Our target is S-protein homolog 30, from Brassicaceae, whose residues I give without a prefix: MLVTITCFGLNQACIKNHVVILNLLAPGRILEYHCYSNVDDLGVKRLDFNATPFTIKFHDEIPNLTKWNCILRQGPNNSMEYSYDVEVYKAGPRLIPRCGQLRAWAARIDGIYFARKYNTPLKRVLFWNK

Our starting binder is an antibody Fv, with heavy (H:) and light (L:) chains each numbered sequentially: VH: QVQLVQSGAEVKKPGSSVKVSCKASGYTFRSYPIEWVRQAPGQGLEWMGIINPKYDKTDYNQRFKGRVTITADESTSTAYMELSSLRSEDTAVYYCARADLYALGALDLWGQGTLVTVSS VL: DIVMTQTPLSLSVTPGQPASISCRSSQSLLFSGDVYLLHWYLQKPGQSPQLLIYEASNRASGVPDRFSGSGSGTDFTLKISRVEAEDVGVYYCMQALQNPITFGQGTKLEIK

The predicted pose of the binder on its target:
Amino acid sequence: MLVTITCFGLNQACIKNHVVILNLLAPGRILEYHCYSNVDDLGVKRLDFNATPFTIKFHDEIPNLTKWNCILRQGPNNSMEYSYDVEVYKAGPRLIPRCGQLRAWAARIDGIYFARKYNTPLKRVLFWNK
Amino acid sequence: QVQLVQSGAEVKKPGSSVKVSCKASGYTFRSYPIEWVRQAPGQGLEWMGIINPKYDKTDYNQRFKGRVTITADESTSTAYMELSSLRSEDTAVYYCARADLYALGALDLWGQGTLVTVSS
Amino acid sequence: DIVMTQTPLSLSVTPGQPASISCRSSQSLLFSGDVYLLHWYLQKPGQSPQLLIYEASNRASGVPDRFSGSGSGTDFTLKISRVEAEDVGVYYCMQALQNPITFGQGTKLEIK
């Protein structure tokens, strides 16, 4: 899929934005996730270590109001004692709808990692709350 | 061909109004905001305002204090900028430009510019 | 309003030599963690501005790789590794973080 800064020659469709959730904790460790926006609530779900990532695909329908949060939980023996309510996507700034944005979030034992582009190393940006 | 084509040069008297058009072709007009930027002779660039046709929303540079009105006509794929109560310091080239949807607020396509001369 | 300050305002460069243009904002241009909403444009003589660099460091389509952008926070730099005759014009930085959108004063590049 070609992502360009300019749409030369064709009216390229606005590629949906992607929020991607990965479980990179450890073998046998489950990630509990609960993603919601100001319109949708996707409910509580579970993701096995190294399973196919969970992906939310969407357009900015209300550019300065579109926001996604994911409550992430993990813990030893699947206790879910560590958590964070992550703002995984926010629309803006100005009244310009966005296309083709990536927000990749990975749970690791020592924290929550983030990347905004494909082929960019994940970096730890948050520490778990207990 | 993706382009923005603006209306021709205008000569105006102080106190009058000017309305500059900006016709889009080669892309889905409704999907992209249009921004207006002016450049006085020998000077830099000054932002005037934005229209987002999809949401029918505008925002303006407060320096113009209600003298500027930006509109869009989806049926002709044309944006308009009207500047009222013209003064000699409004002499400038007026540009329309398309805001990119991937690079936030980058102006990736510009019209050719419209010279507006205000002379007493 | 975010004030954008460019230095130098004028550059005269021998062909093949590097050039560097600085842009400073009166407040951070950071959006959402690690994205800076700072764009660079070139206005060649008699032409409309054209996009060169978006989000501080990314080249726009069709822009030669001798152009590069860098910086963070309030301090940004445009570099041309080897200036060519076609690079003549006025360079502008622009912040897109908040309305009103504001530009630097421009840097005129000339060939010596």
């Amino acid at each position: 899929m070609l992502v360009t800064i300019t749409c030369f020659g064709l009216n390229q469709a606005c590629i949906k934005n992607h929020v991607v959730i990965l479980n990179l904790l450890a073998p046998g460790r489950i990630l509990e996730y609960h993603c919601y926006s100001n319109v949708d609530d996707l409910g509580v779900k579970r993701l096995d270590f190294n399973a196919t990532p969970f992906t939310i695909k969407f357009h900015d329908e209300i550019p300065n109001l579109t926001k996604w949060n994911c409550i992430l939980r993990q813990g030893p023996n699947n206790s879910m004692e560590y958590s964070y309510d992550v703002e995984v996507y926010k629309a803006g700034p100005r009244l310009i709808p966005r296309c083709g944005q990536l927000r990749a979030w990975a749970a690791r034992i020592d924290g929550i990692y983030f990347a905004r582009k494909y082929n960019t190393p994940l970096k730890r940006v948050l520490f778990w709350n207990k | 061909q993706v382009q923005l084509v603006q209306s021709g040069a205008e000569v105006k008297k102080p106190g009058s109004s000017v309305k500059v058009s900006c016709k889009a072709s080669g892309y889905t007009f409704r999907s992209y905001p249009i921004e207006w930027v002016r450049q006085a002779p020998g000077q830099g660039l000054e932002w005037m305002g934005i229209i987002n046709p999809k949401y029918d929303k505008t925002d303006y540079n407060q320096r113009f204090k209600g003298r500027v009105t930006i509109t869009a006509d989806e049926s002709t794929s044309t944006a308009y900028m009207e500047l009222s109560s013209l003064r000699s310091e409004d002499t400038a080239v007026y540009y329309c430009a398309r805001a990119d949807l991937y690079a936030l607020g980058a102006l990736d396509l510009w019209g050719q510019g419209t010279l507006v001369t205000v002379s007493s | 309003d975010i004030v954008m300050t460019q230095t130098p305002l004028s550059l005269s460069v021998t062909p093949g030599q590097p050039a560097s243009i600085s842009c400073r904002s009166s407040q951070s241009l950071l959006f959402s963690g690690d994205v800076y909403l700072l764009h660079w444009y070139l206005q060649k003589p008699g032409q409309s501005p054209q996009l060169l660099i978006y989000e501080a460091s990314n080249r726009a389509s069709g822009v030669p790789d001798r152009f590069s952008g860098s910086g963070s926070g309030t301090d940004f730099t445009l570099k041309i590794s080897r200036v060519e005759a076609e690079d003549v014009g006025v360079y502008y930085c622009m912040q897109a973080l908040q309305n009103p959108i504001t530009f630097g004063q421009g840097t005129k590049l000339e060939i010596k």

Every structure and binding effect I describe is computed, and none has been measured.

## Mutant 1

We begin with H:L101V + L:N58D. The leucine, in CDR-H3, rests against P97 and C99 and shares a backbone hydrogen bond with C99. The asparagine, in CDR-L2, hydrogen-bonds to K117.

Once this pair is in the sequence, affinity is predicted to be higher. Valine keeps the leucine's contacts and aspartate forms a salt bridge with K117, although H:Y55 loses its hydrogen bond to the E61 backbone. I suspect the charge pairing helps, but I cannot separate the substitutions. Both go into the parent sequence, the best design so far, on which we build.

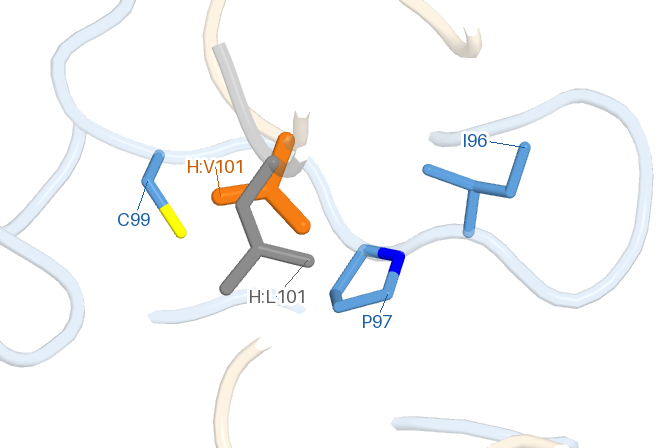
H:L101V beside I96, P97 and C99, with the old side chain gray, the new one orange and the target's residues blue. In every panel, a dashed line is a polar contact in that particular model; the description keeps to bonds found in a majority of the models.

## Mutant 2

Now H:V101N puts an amide in place of the valine lying against P97 and C99.

Carrying H:V101N, the antibody is expected to bind more weakly than the parent sequence. Asparagine still touches C99 and hydrogen-bonds to the P97 backbone, but the packing against P97 and the backbone bond with C99 disappear. The new polar contact apparently cannot repay those losses, so we keep valine.

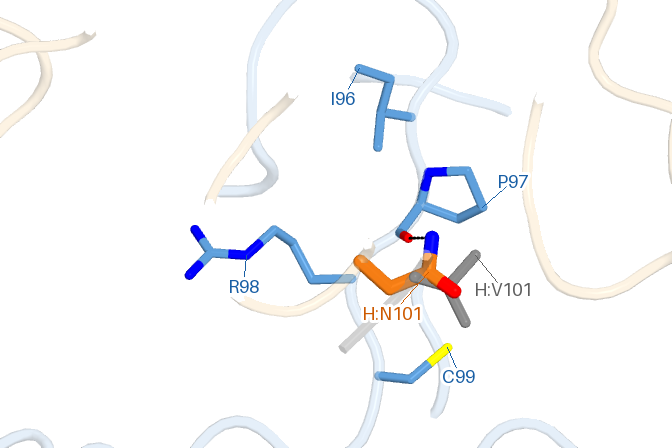
H:V101N with target residues I96 through C99.

## Mutant 3

Over in CDR-H1, H:Y32Q replaces a tyrosine that only grazes L10, N11 and Q12.

In the H:Y32Q variant, modelled binding is weaker than in the parent sequence. Glutamine finds no lasting partner on the target. Such faint contacts hardly explain the loss, though the ring may support its own loop. Tyrosine stays.

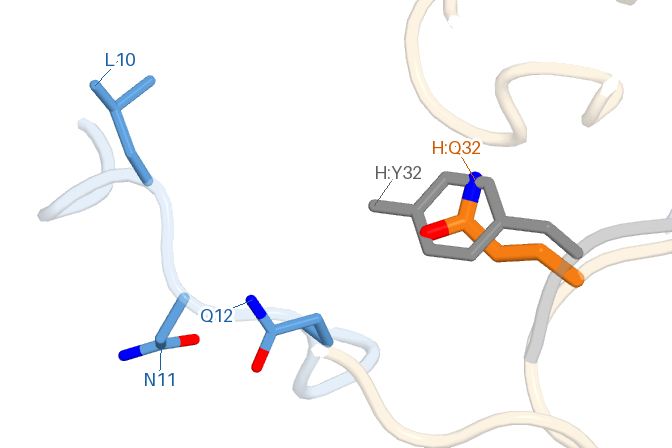
H:Y32Q near L10, N11 and Q12.

## Mutant 4

H:Y32T + H:Y102P changes that same tyrosine along with one in CDR-H3. H:Y102 lies against C99 and G100, hydrogen-bonds to the backbones of A13 and I15, and bonds to Q101 through its own backbone.

The way I read the prediction, this pair is a large loss for binding. No reliable bound arrangement emerges, so I have no new contacts to describe. Proline removes both the aromatic ring and the backbone NH, which could disrupt the loop, but the threonine may contribute too. We keep neither.

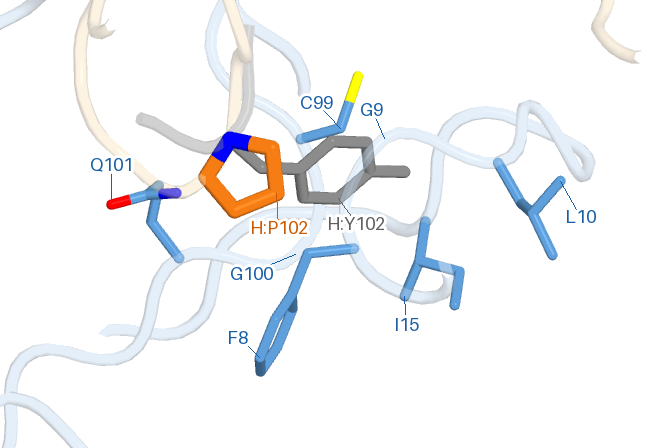
H:Y102P with target residues including I15, C99, G100 and Q101.

## Mutant 5

Next, H:V101L + L:A96Y returns leucine to the valine's place against P97 and C99, and enlarges a CDR-L3 alanine that just brushes P93 and R94.

Once these substitutions are in, predicted affinity is far lower, and the complex cannot be placed with confidence. Leucine fits in the starting design, so crowding by tyrosine is my guess, though it is never tested alone. Both are dropped.

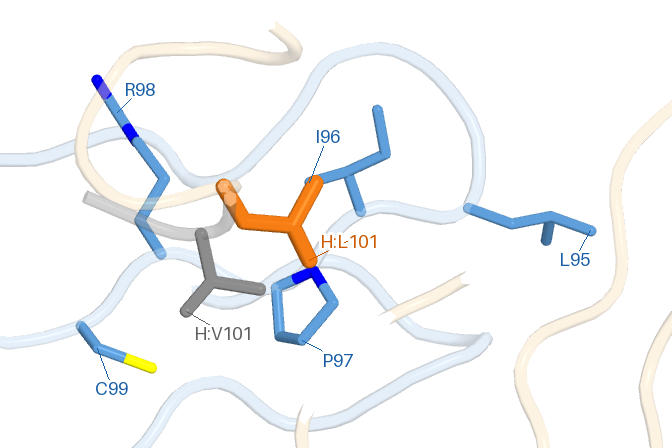
H:V101L, laid onto the earlier design's pose, beside target residues L95 through C99.

## Mutant 6

H:S31T adds a methyl group to a CDR-H1 serine at the fringe of A13, C14 and P97.

Carrying H:S31T, the antibody is predicted to bind much like the parent sequence. Threonine skims Q12, C14 and P97, while H:Y55 picks up contact with P63. The methyl probably buries too little surface to matter, and we stay with serine.

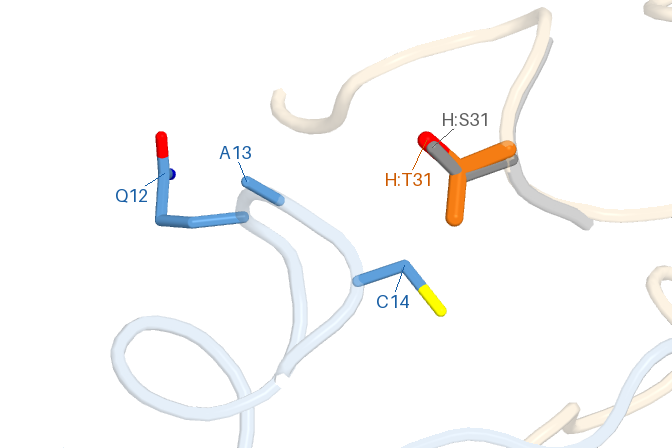
H:S31T near Q12, A13 and C14.

## Mutant 7

Let's turn to CDR-L1, where L:D34I replaces an aspartate that forms a salt bridge with R116.

In the L:D34I variant, computed binding is about as strong as in the parent sequence. Isoleucine gives up the salt bridge and settles against R103 and F114. That looks like an even trade of charge pairing for packing, and aspartate remains.

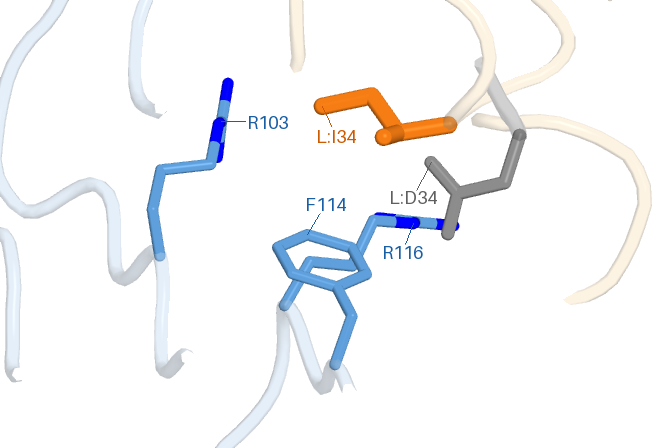
L:D34I with R103, F114 and R116.

## Mutant 8

One residue along, L:V35E puts an acid where valine leans on R116.

As I see it, L:V35E is a predicted gain for binding. Glutamate still leans on R116 and forms salt bridges with R98, R103 and R116. L:F31 gains contact with K90 and A91, while H:A99 leaves I96. A flexible, negative side chain plausibly suits this cluster of arginines, and it joins the parent sequence.

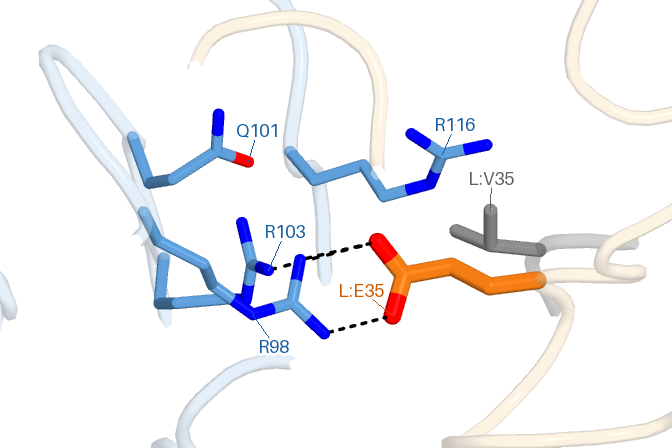
L:V35E among R98, Q101, R103 and R116.

## Mutant 9

The heavy chain has its own glutamate 35, in CDR-H1, salt-bridged to R94. H:E35T makes it short and neutral.

Once H:E35T is in the sequence, affinity is expected to fall. Threonine makes no stable target contact, and R94 also loses its hydrogen bond with L:N99 and its packing with L:I101. I infer that the glutamate positions this arginine for the light chain. We keep it.

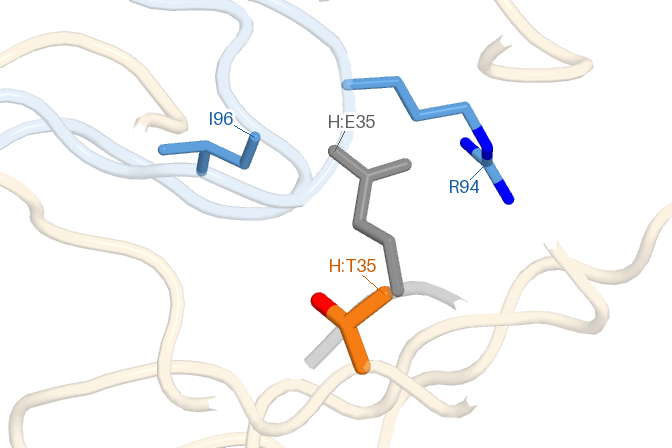
H:E35T beside R94 and I96.

## Mutant 10

Back in CDR-L1, L:G33I replaces a glycine that has no persistent contact with the target.

Carrying L:G33I, the antibody is modelled as a stronger binder than the parent sequence. Isoleucine nestles against W105, F114 and V125. Elsewhere, H:V2 and H:R98 engage N11 and H:L104 meets P93, while L:D34 loses its salt bridge with R116. Covering a hydrophobic patch likely outweighs that loss, and we carry L:G33I forward.

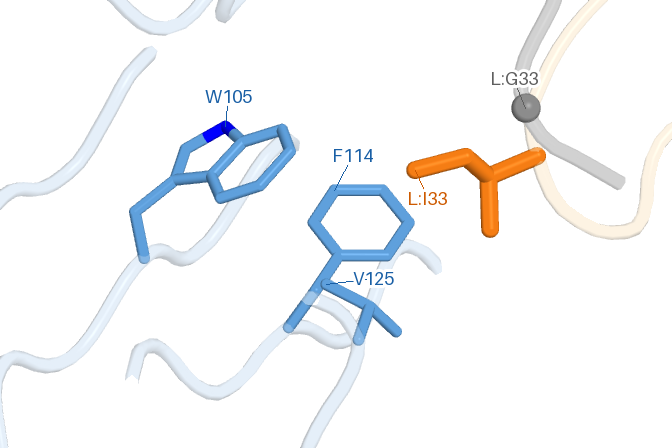
L:G33I with W105, F114 and V125.

## Mutant 11

H:D100M removes the charge from a CDR-H3 aspartate that scarcely reaches I96.

In the H:D100M variant, predicted binding roughly matches the parent sequence. Methionine is just as marginal against I96. H:Y102 loses its hydrogen bond to I15 and L:F31 its packing against R98, without evident cost. This side chain seems peripheral, and we retain aspartate.

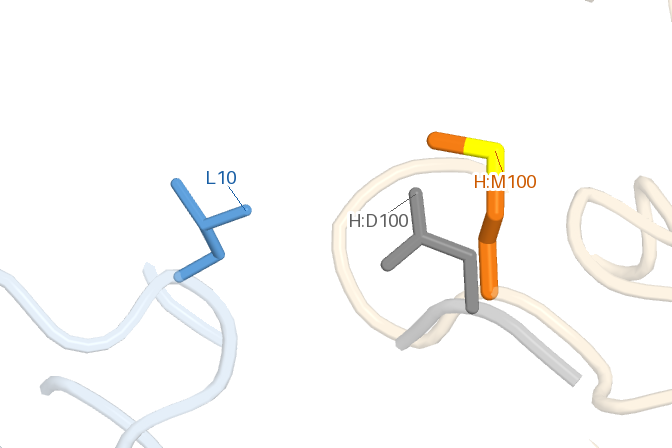
H:D100M with target residue L10.

## Mutant 12

H:N52W + H:V101Y brings in two aromatic residues. The asparagine, in CDR-H2, hydrogen-bonds to the backbone of the target's L95, and the valine sits against P97 and C99.

My reading is that this pair is a computed loss for binding. Tryptophan keeps the hydrogen bond and adds packing against L95. Tyrosine spreads across I96 through C99 with the backbone bond intact, and H:Y102 gains a bond to A13. However, H:P33 loses I96, and H:V2 and H:Y27 lose N11. The added bulk may displace other contacts, though I cannot say which residue is responsible. Neither is kept.

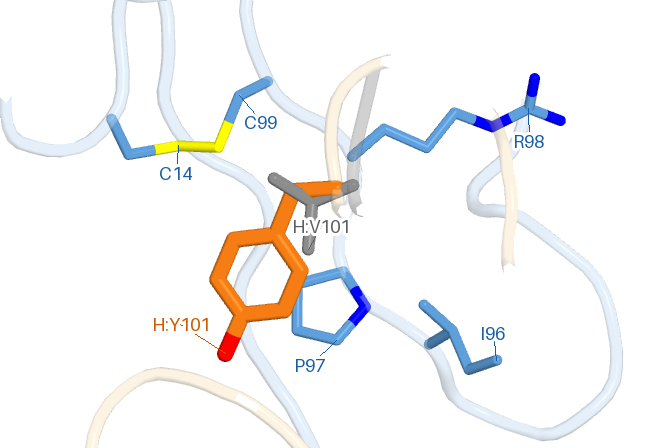
H:V101Y beside C14 and I96 through C99.

## Mutant 13

Now consider H:G105V + L:I101W. The CDR-H3 glycine lightly touches R94 and I96, and the CDR-L3 isoleucine presses against R94.

Once both are in, modelled affinity is far lower. Valine contacts P93 and I96, and H:A99 regains I96, but tryptophan merely grazes P93. R94 abandons H:E35 and L:N99 for a salt bridge with H:D59. Together, the larger side chains probably push the arginine out of its seat. We discard both.

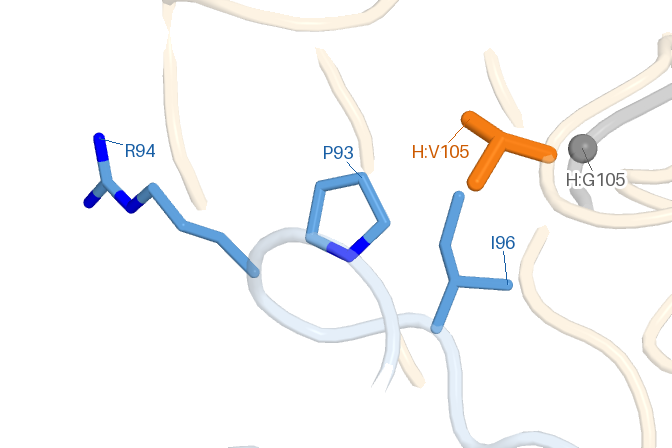
H:G105V near P93, R94 and I96.

## Mutant 14

H:S31W puts a large ring on the serine position that skirts A13, C14 and P97.

Carrying H:S31W, the antibody is expected to bind about as well as the parent sequence. Tryptophan rests on C14 and H:Y55 bonds to the E61 backbone, but H:V2, H:Y27 and H:R98 all let go of N11. Gains and losses appear to cancel, so serine stays.

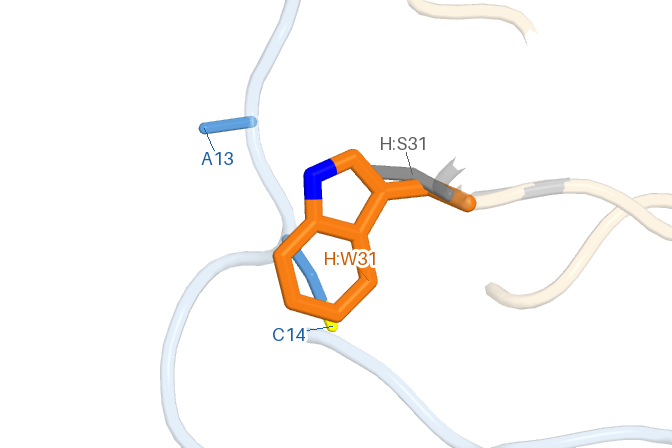
H:S31W beside A13 and C14.

## Mutant 15

H:V101D + L:N99W replaces the valine against P97 and C99, together with a CDR-L3 asparagine that both touches and hydrogen-bonds to R94.

In this variant, predicted binding is far weaker than in the parent sequence. Aspartate holds C99 but loses P97, and tryptophan touches R94 without the hydrogen bond. H:P33 also loses P97, and H:V2 and H:R98 lose N11. A charge on a nonpolar surface and a missing partner for R94 could both be costly. We take neither substitution.

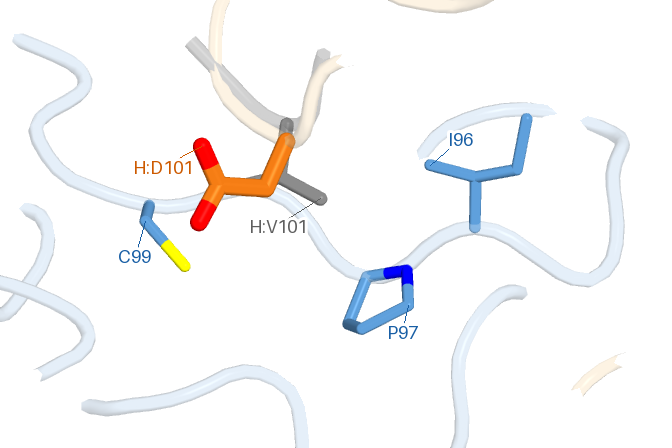
H:V101D with I96, P97 and C99.

## What this target wants

The best design overall is mutant 10, which carries H:L101V + L:G33I + L:V35E + L:N58D and is predicted to bind far better than the start, with a confidently modelled interface. Here is its sequence: VH: QVQLVQSGAEVKKPGSSVKVSCKASGYTFRSYPIEWVRQAPGQGLEWMGIINPKYDKTDYNQRFKGRVTITADESTSTAYMELSSLRSEDTAVYYCARADVYALGALDLWGQGTLVTVSS VL: DIVMTQTPLSLSVTPGQPASISCRSSQSLLFSIDEYLLHWYLQKPGQSPQLLIYEASDRASGVPDRFSGSGSGTDFTLKISRVEAEDVGVYYCMQALQNPITFGQGTKLEIK

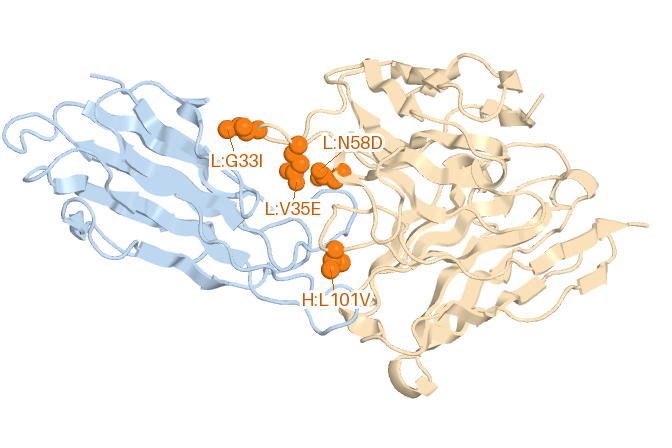
The whole final complex, with the target pale blue, the binder pale orange and the side chains that differ from the start as orange spheres.

So what do the predictions favor? First, a close fit around the target's loop from P93 to Q101. That means an acid at H:35 for R94, supported by the amide of L:N99 and the aliphatic L:I101. It also means a compact hydrophobic residue at H:101 that covers P97 and preserves the backbone bond to C99. Tyrosine is preferred at H:32, and probably at H:102, although that one is only changed in a pair.

Second, they favor a light chain that matches the neighboring surface: isoleucine at L:33 for W105, F114 and V125, glutamate at L:35 for R98 and R103, and possibly aspartate at L:58 for K117. H:31, H:100 and L:34 tolerate the substitutions tried, with no predicted gain.

Finally, they argue against removing the acid at H:35 or making H:101 polar. With less certainty, because these changes come in pairs, they also warn against proline at H:102, large aromatics at H:52 and H:101 together, and extra bulk around R94 at H:105, L:96, L:99 or L:101.